The target is a PilZ domain-containing protein from Aneurinibacillus: MRHLNRRKEERQVFEIPLCSELTISSINKQSVSSGRVEICIKDVSIHGLRSISSLRFPVSENLLLKFQTRIMDNLITLSGKIVWRNSSPLKPSTYEYGVQLLHDEFTRSLFTKLYNDMGVWLKKMPFIPGCRFCNTESCSLYPIHKQKPQ

The starting design was a 72-residue helical minibinder: MTALELLEELVERAGFNPEIVKFFEDMITGPDGNPDEAAEFIEMLAELAESDEQDEAVIRLMRELARKLRRQ

This is the structural model for those sequences.
């Protein structure tokens, strides 16, 4: 089990994205106070996540973000940096972000457990209990029309 | 006045954290620097600050900096 994916981590993909609060926690290693915004998390791996937002973040090693979300009744805060940005093909003025997660020892242990538990659950059900999922009222970036293509 | 001179003035006049201003400076003149990208980021910071109801004068100053970086 520890060596199942030797170089490439598997991703847990959410049929309905997780809703997360995002803040900028530091710039150039200086703590900052920023506004909070809700964003969608489309998938996660142990060391990464993919998100969607209308905000334009640069790709920079000196910009630290925090994602606060609820996974299986656990409130967890994940730190990360953006490693790529693409324009979303589904909506104008919307961007997809690849985020590299930066864990301390405690967060890595907790998130790894939650990640594995999510994987077991998602094999049986299309959603996971105890999570805050996006909807049209709490996450305007989630396209309702994706459920009714055309 | 150059964008870099404006950045230094912002530290002195508006009390911006010098390390944050250095981040903007690196975005403008660093090895992979791009003034348009720096302007985009500063505009985004202003938007977040506005949604957080931070000081309107600071928000306006950030937006002015972004405009000057785009060079009209």

The site combined the target's strand residues Ile24, Ile27, Val37, Leu63 and Arg85 with loops spanning Asn28 to Arg36 and Ser54 to Asn62. The binder approached it mainly with helix 2, carrying Ile20 and Phe23, and helix 3, carrying Glu40, Phe41, Met44 and Leu48. All structures and outcomes here are model predictions, untested by experiment. Each mutant was built on, and compared with, the best design so far, called the template.

The first edit, S51Q in helix 3, was predicted to strengthen binding. The serine had grazed the target's Gly35, and the longer glutamine grazed Arg36 instead. Such light contacts do not explain the gain, but Gln51 was carried forward into the template.

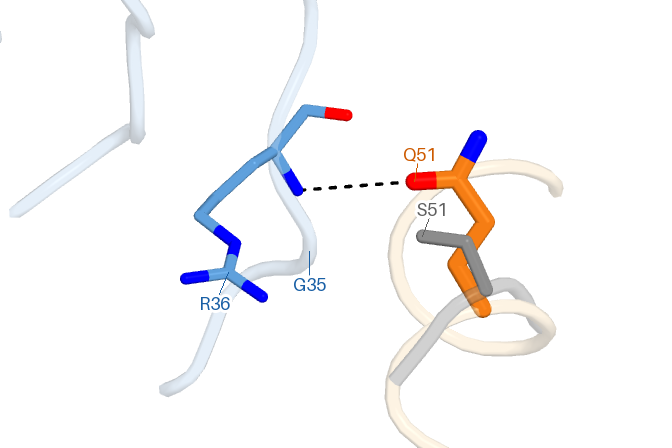
S51Q near the target's Gly35 and Arg36, with the old side chain in gray, the new one in orange and target residues in blue. Only one of the repeated predictions is pictured each time, with dashes for its possible hydrogen bonds; the discussion ignores those that don't recur across predictions.

Predicted affinity fell sharply with I20S and L45I. In helix 2, Ile20 had rested against the target's Ile27, Gln30 and Val32. The binder now took a different pose, with Ser20 only brushing the target's Ser54 and Leu55, although Ile45 in helix 3 kept the leucine's contact with target Ile27. A small polar serine may have been unable to cover the greasy patch, but the edits were not separated.

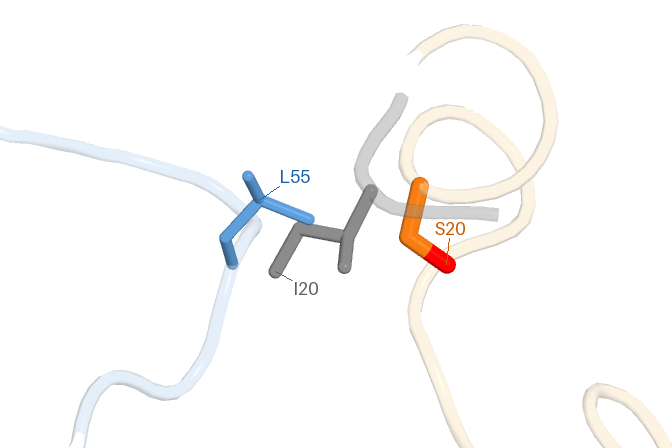
I20S, shown with the target's Leu55.

E40Q with F41K, both in helix 3, was predicted to be strongly deleterious. Glu40 had formed a salt bridge to the target's Arg56, while Phe41 had nestled against its Ile27, Pro58 and Leu63. The mutant could not be placed reliably. Removing the acid and putting a charge into a hydrophobic patch were both plausible causes.

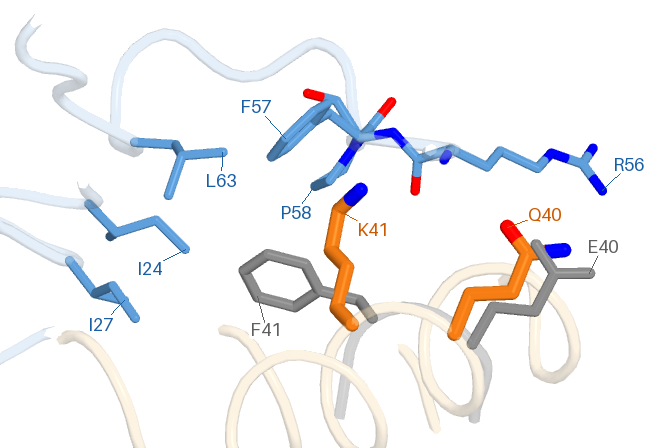
F41K and E40Q laid onto the template's pose, near the target's Ile27, Arg56, Pro58 and Leu63.

Pairing E40N with L48A was also predicted to weaken binding greatly, and no dependable binding mode emerged. Asparagine could not reproduce the salt bridge to target Arg56, and alanine offered little of the bulk with which Leu48 had covered the target's Ile24, Gly35 and Val37. Either loss could have been responsible.

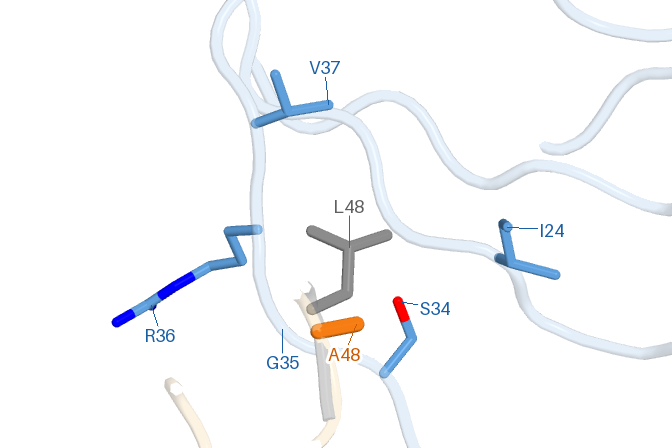
L48A laid onto the template's pose, beside the target's Ile24, Gly35 and Val37.

The single edit E37W caused a large drop in predicted affinity. Glu37, in helix 3, had made no lasting contact with the target, yet the mutant's position on the target became uncertain. The contacts do not explain this, though the bulky indole may have crowded the edge of the interface.

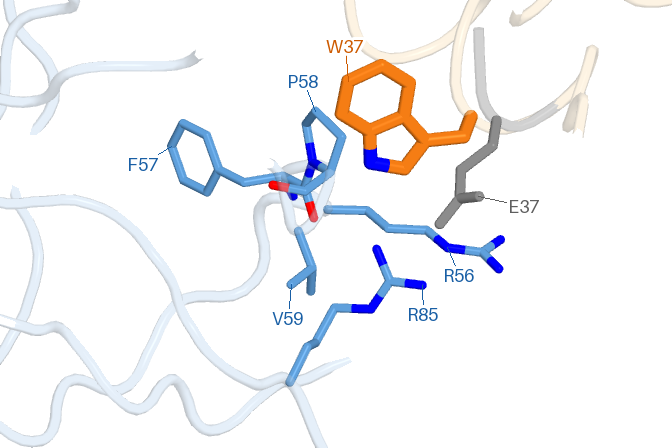
E37W laid onto the template's pose, near the target's Arg56, Pro58, Val59 and Arg85.

I20F, E40Y and F41Y together were predicted to weaken binding substantially. Phe20 kept the isoleucine's partners. Tyr40 traded the salt bridge for packing on the target's Pro58 and hydrogen bonds to its Arg85 and Arg56 backbone. Tyr41 gained a hydrogen bond to target Ser60 but left Leu63. Elsewhere, the binder's Leu48 and Asp52 gained contacts, while its Phe23 lost target Asn62. The new contacts evidently did not compensate, perhaps for the missing charge or the strain of fitting larger rings.

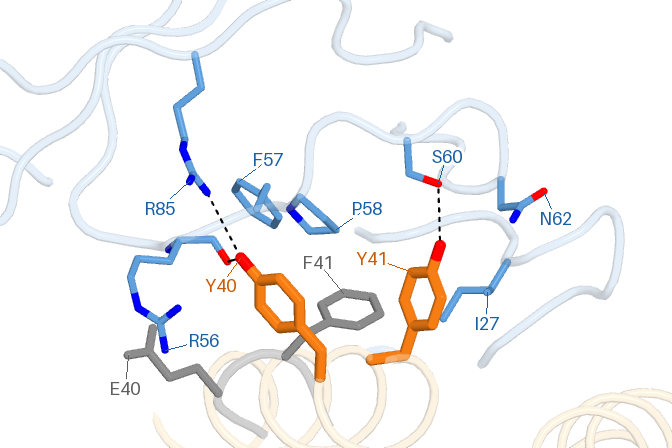
F41Y and E40Y among the target's Ile27, Arg56, Pro58, Ser60 and Arg85.

E19L, in helix 2, was predicted to be neutral. Leucine leaned on the target's Gln30 just as glutamate had, suggesting that this contact did not need a charge. The template kept Glu19.

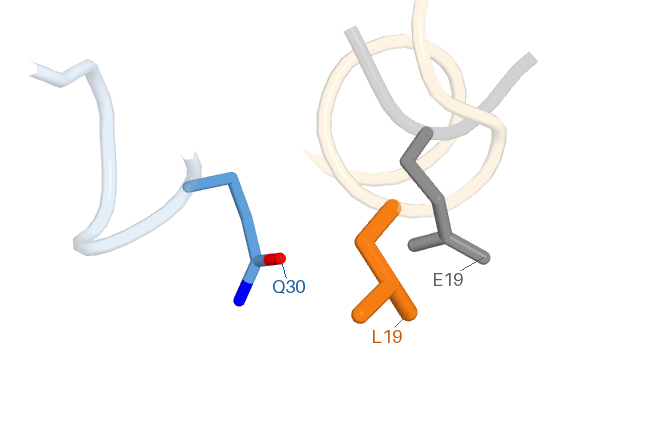
E19L beside the target's Gln30.

Predicted affinity increased with V11G and F41Y. Position 11, in helix 1, made no steady target contact before or after. Tyr41 preserved the phenylalanine's packing against the target's Ile27, Pro58 and Leu63, and its hydroxyl added a hydrogen bond to Ser60. Tyrosine suits a hydrophobic patch with a polar rim, so this is the likelier explanation, although an indirect effect of the glycine cannot be excluded. Both edits joined the template.

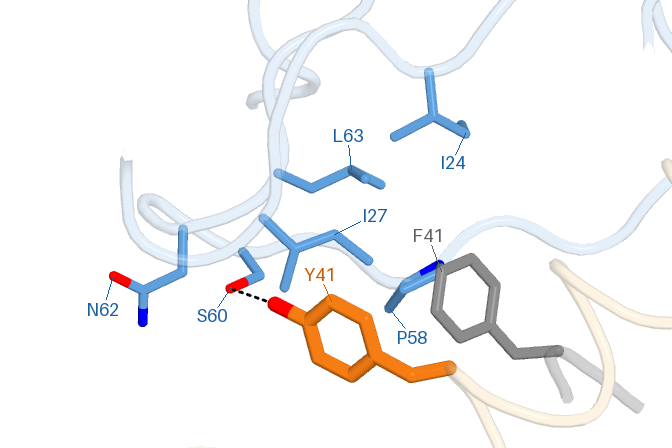
F41Y with the target's Ile27, Pro58, Ser60 and Leu63.

L48V left predicted affinity essentially unchanged. The shorter valine still touched the target's Gly35 and Val37 but no longer reached Ile24. Meanwhile, the binder's Glu47 gained a hydrogen bond to the backbone of target Arg56, and its Gln51 settled against target Leu55. These gains may have balanced the loss, and the template stayed as it was.

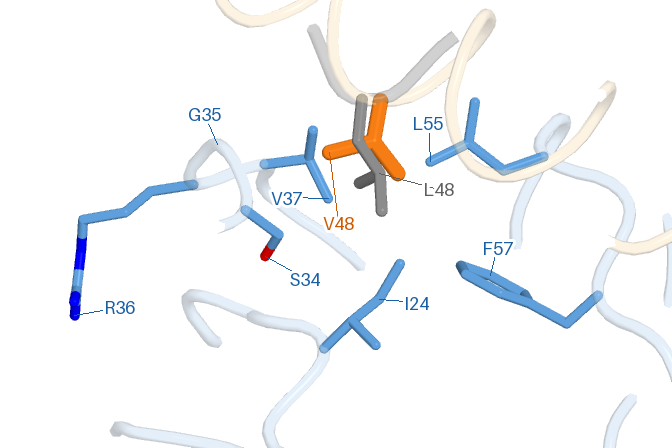
L48V beside the target's Ile24, Gly35, Val37 and Leu55.

E37L was likewise predicted to be neutral and was not kept. In this template Glu37 skimmed the target's Ser60, whereas leucine skimmed Pro58, and the binder's Tyr41 gained packing against target Ser60. The acid thus seemed dispensable, which points to tryptophan's size or shape as the earlier problem.

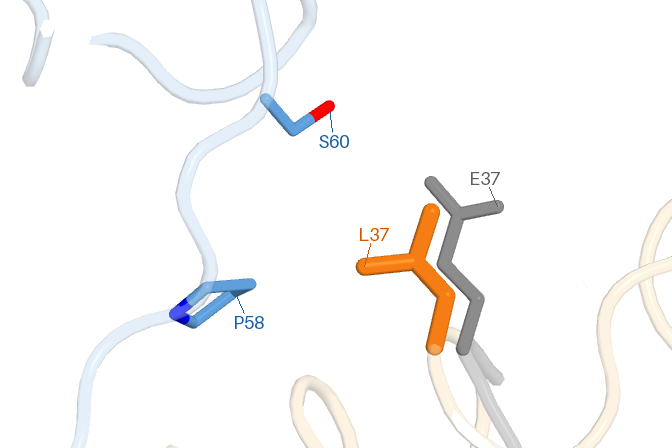
E37L near the target's Pro58 and Ser60.

The helix 2 combination of E19L, F23Y and F24I was predicted to be highly deleterious. Glu19 had touched the target's Gln30, Phe23 had lain against its Ile27, Asn28 and Asn62, and Phe24 had only brushed Ile27. The mutant had no trustworthy pose. Since E19L alone had been tolerated, suspicion fell on the aromatic positions. Phe24, with so little target contact, may have been supporting the binder's own fold.

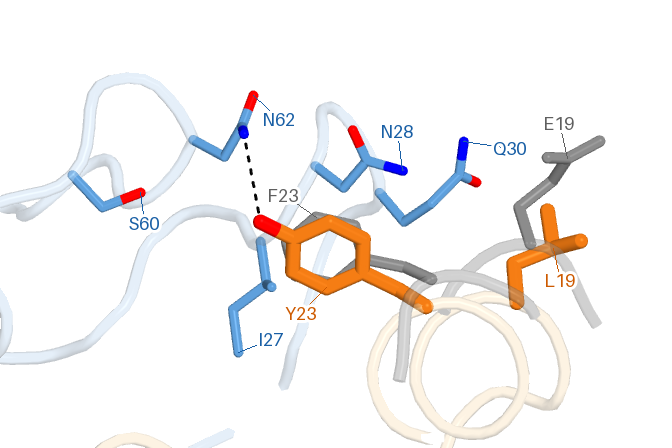
F23Y and E19L with the target's Ile27, Asn28, Gln30 and Asn62.

D36T with L48V made little difference to predicted binding and was set aside. Position 36, in helix 3, had no steady target contact with either side chain. Val48 again gave up target Ile24, while the binder's Glu47 and Gln51 made the same gains as before. Notably, Glu40 lost its packing on the target's Pro58 and its salt bridges to Arg56 and Arg85, so those contacts were not indispensable in every model.

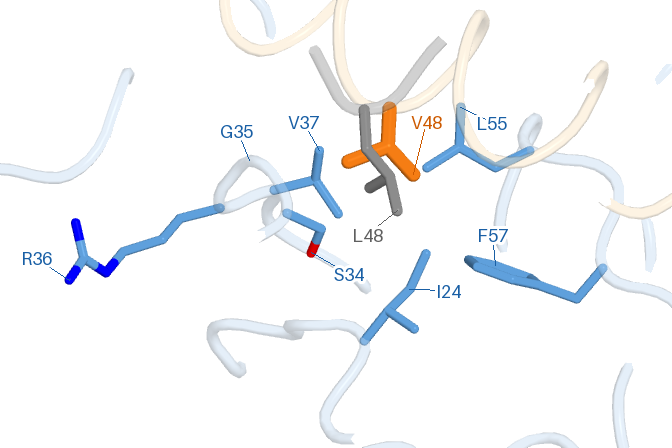
L48V with the target's Ile24, Gly35, Val37 and Phe57.

Predicted affinity decreased when E19D and L45I accompanied L48V. Asp19 still met the target's Gln30, Ile45 still met its Ile27, and Val48 kept Gly35 and Val37 but not Ile24. Glu47 gained its backbone hydrogen bond, while Glu40 lost its salt bridge to target Arg56, a loss just seen to be tolerable. The contacts offer no clear cause, though aspartate and isoleucine both favor helices less than the residues they replaced.

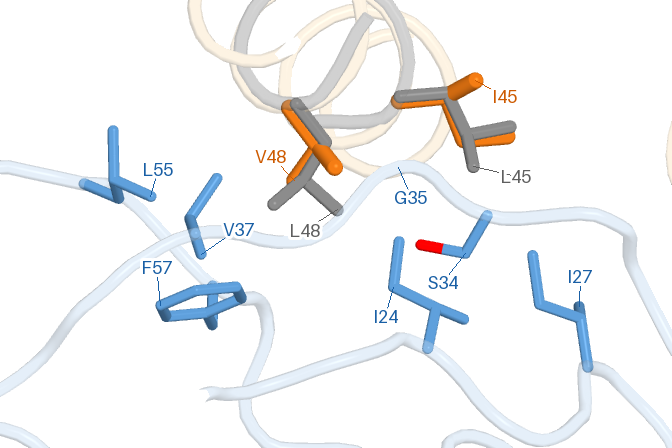
L48V and L45I with the target's Ile24, Ile27, Gly35 and Val37.

I20L, F23Y and L48V together were predicted to be beneficial. In this template Ile20 touched the target's Gln30 and Val32, whereas Leu20 touched Gln30 and Ile27. Tyr23 stayed against the target's Ile27 and Asn28 and turned the packing contact with Asn62 into a hydrogen bond. Val48 repeated its usual exchange, with Glu47 and Gln51 gaining contacts. Because L48V alone had been neutral, the helix 2 edits probably contributed, though their shares are unknown. Tyrosine at 23 was evidently acceptable in this setting, and all three edits entered the template.

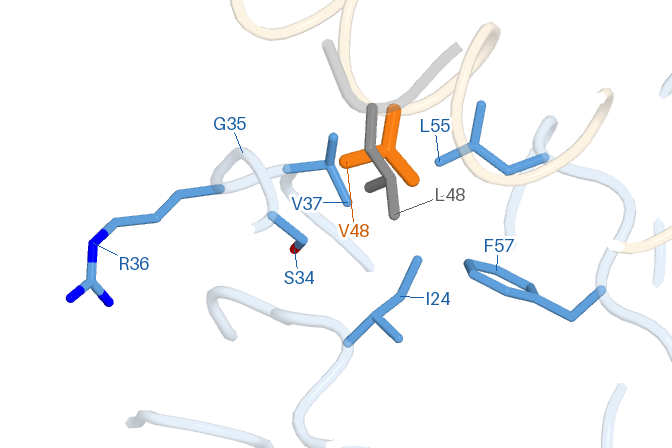
L48V among the target's Gly35, Val37, Leu55 and Phe57.

With L20I and L45E, predicted affinity dropped steeply. Leu20 and Leu45 had both pressed against the target's Ile27. The binder moved to another pose, where Ile20 met the target's Ile16 and Phe127, and Glu45 hydrogen-bonded to its Gly130 backbone. Earlier templates had held the original site with Ile20, so a charge facing target Ile27 was the more likely cause.

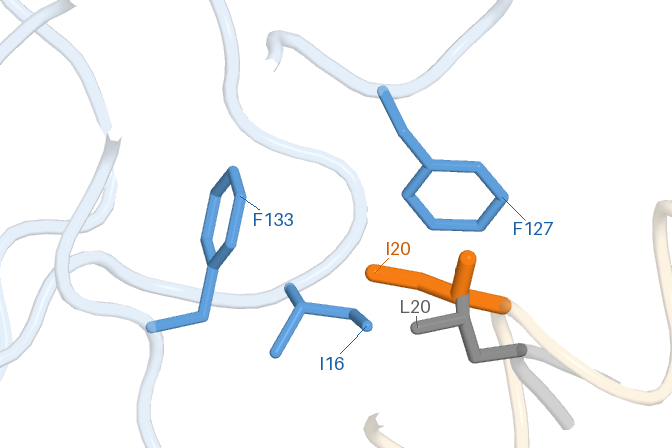
L20I with the target's Ile16, Phe127 and Phe133.

E40L with Y41V was predicted to weaken binding severely. Leu40 retained packing on the target's Pro58 but could not form the salt bridges to Arg56 and Arg85. Val41 reached only target Ile27, giving up Pro58 and the hydrogen bond to Ser60. The binder's Gln51 also came away from target Leu55. Charge pairing and aromatic coverage disappeared together, so neither can take the blame alone.

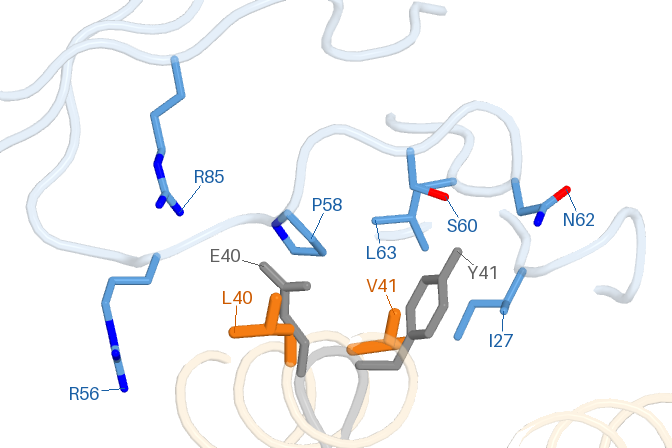
Y41V and E40L with the target's Ile27, Arg56, Pro58, Ser60 and Arg85.

E47A, D52A and R63Y were predicted to be neutral overall and were not adopted. Ala47 lost the hydrogen bond to the target's Arg56 backbone and only grazed Leu55, which the glutamate had packed against. Ala52 kept target Gly35 but lost both packing and a backbone hydrogen bond at Arg36. Position 63, in helix 4, made no steady target contact either way. Even Val48 lost its partners, suggesting that this end of helix 3 was forgiving, unless the edits offset one another.

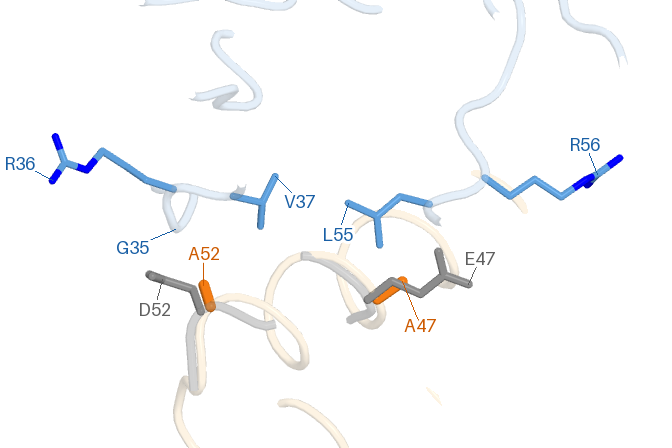
D52A and E47A near the target's Gly35, Arg36, Leu55 and Arg56.

The best design carried V11G, I20L, F23Y, F41Y, L48V and S51Q. It had a confidently modelled interface and was predicted to bind far more strongly than the start: MTALELLEELGERAGFNPELVKYFEDMITGPDGNPDEAAEYIEMLAEVAEQDEQDEAVIRLMRELARKLRRQ

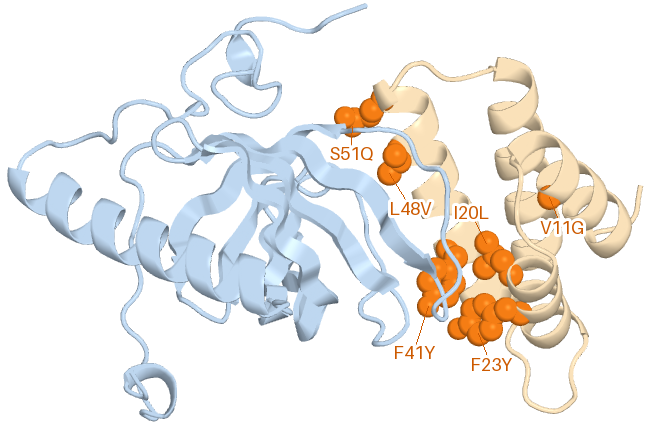
The final complex, with the target in pale blue, the binder in pale orange and the side chains that differ from the start as orange spheres.

For this target, the predictions favor a hydrophobic center with polar contacts at its rim. Leucines at binder positions 20 and 45 covered the target's Ile27, while Met44, never edited, lay against its Ile24, Phe57, Pro58 and Leu63. Tyrosines at 23 and 41 combined ring packing with hydrogen bonds to the target's Asn62 and Ser60, respectively, although each arrived alongside other edits. Glutamate is the favored choice at 40, facing the target's Arg56 and Arg85. Every mutant that replaced it fared much worse, but none did so in isolation, and its salt bridges were sometimes lost without penalty. Position 48 accepted leucine or valine, glutamine was preferred to serine at 51, and positions 19, 47 and 52 appeared more tolerant.

The predictions argue against tryptophan at 37. With less certainty, because the edits came in groups, they also discourage charges at 41 or 45, small side chains at 20, 41 or 48, and replacing Phe24.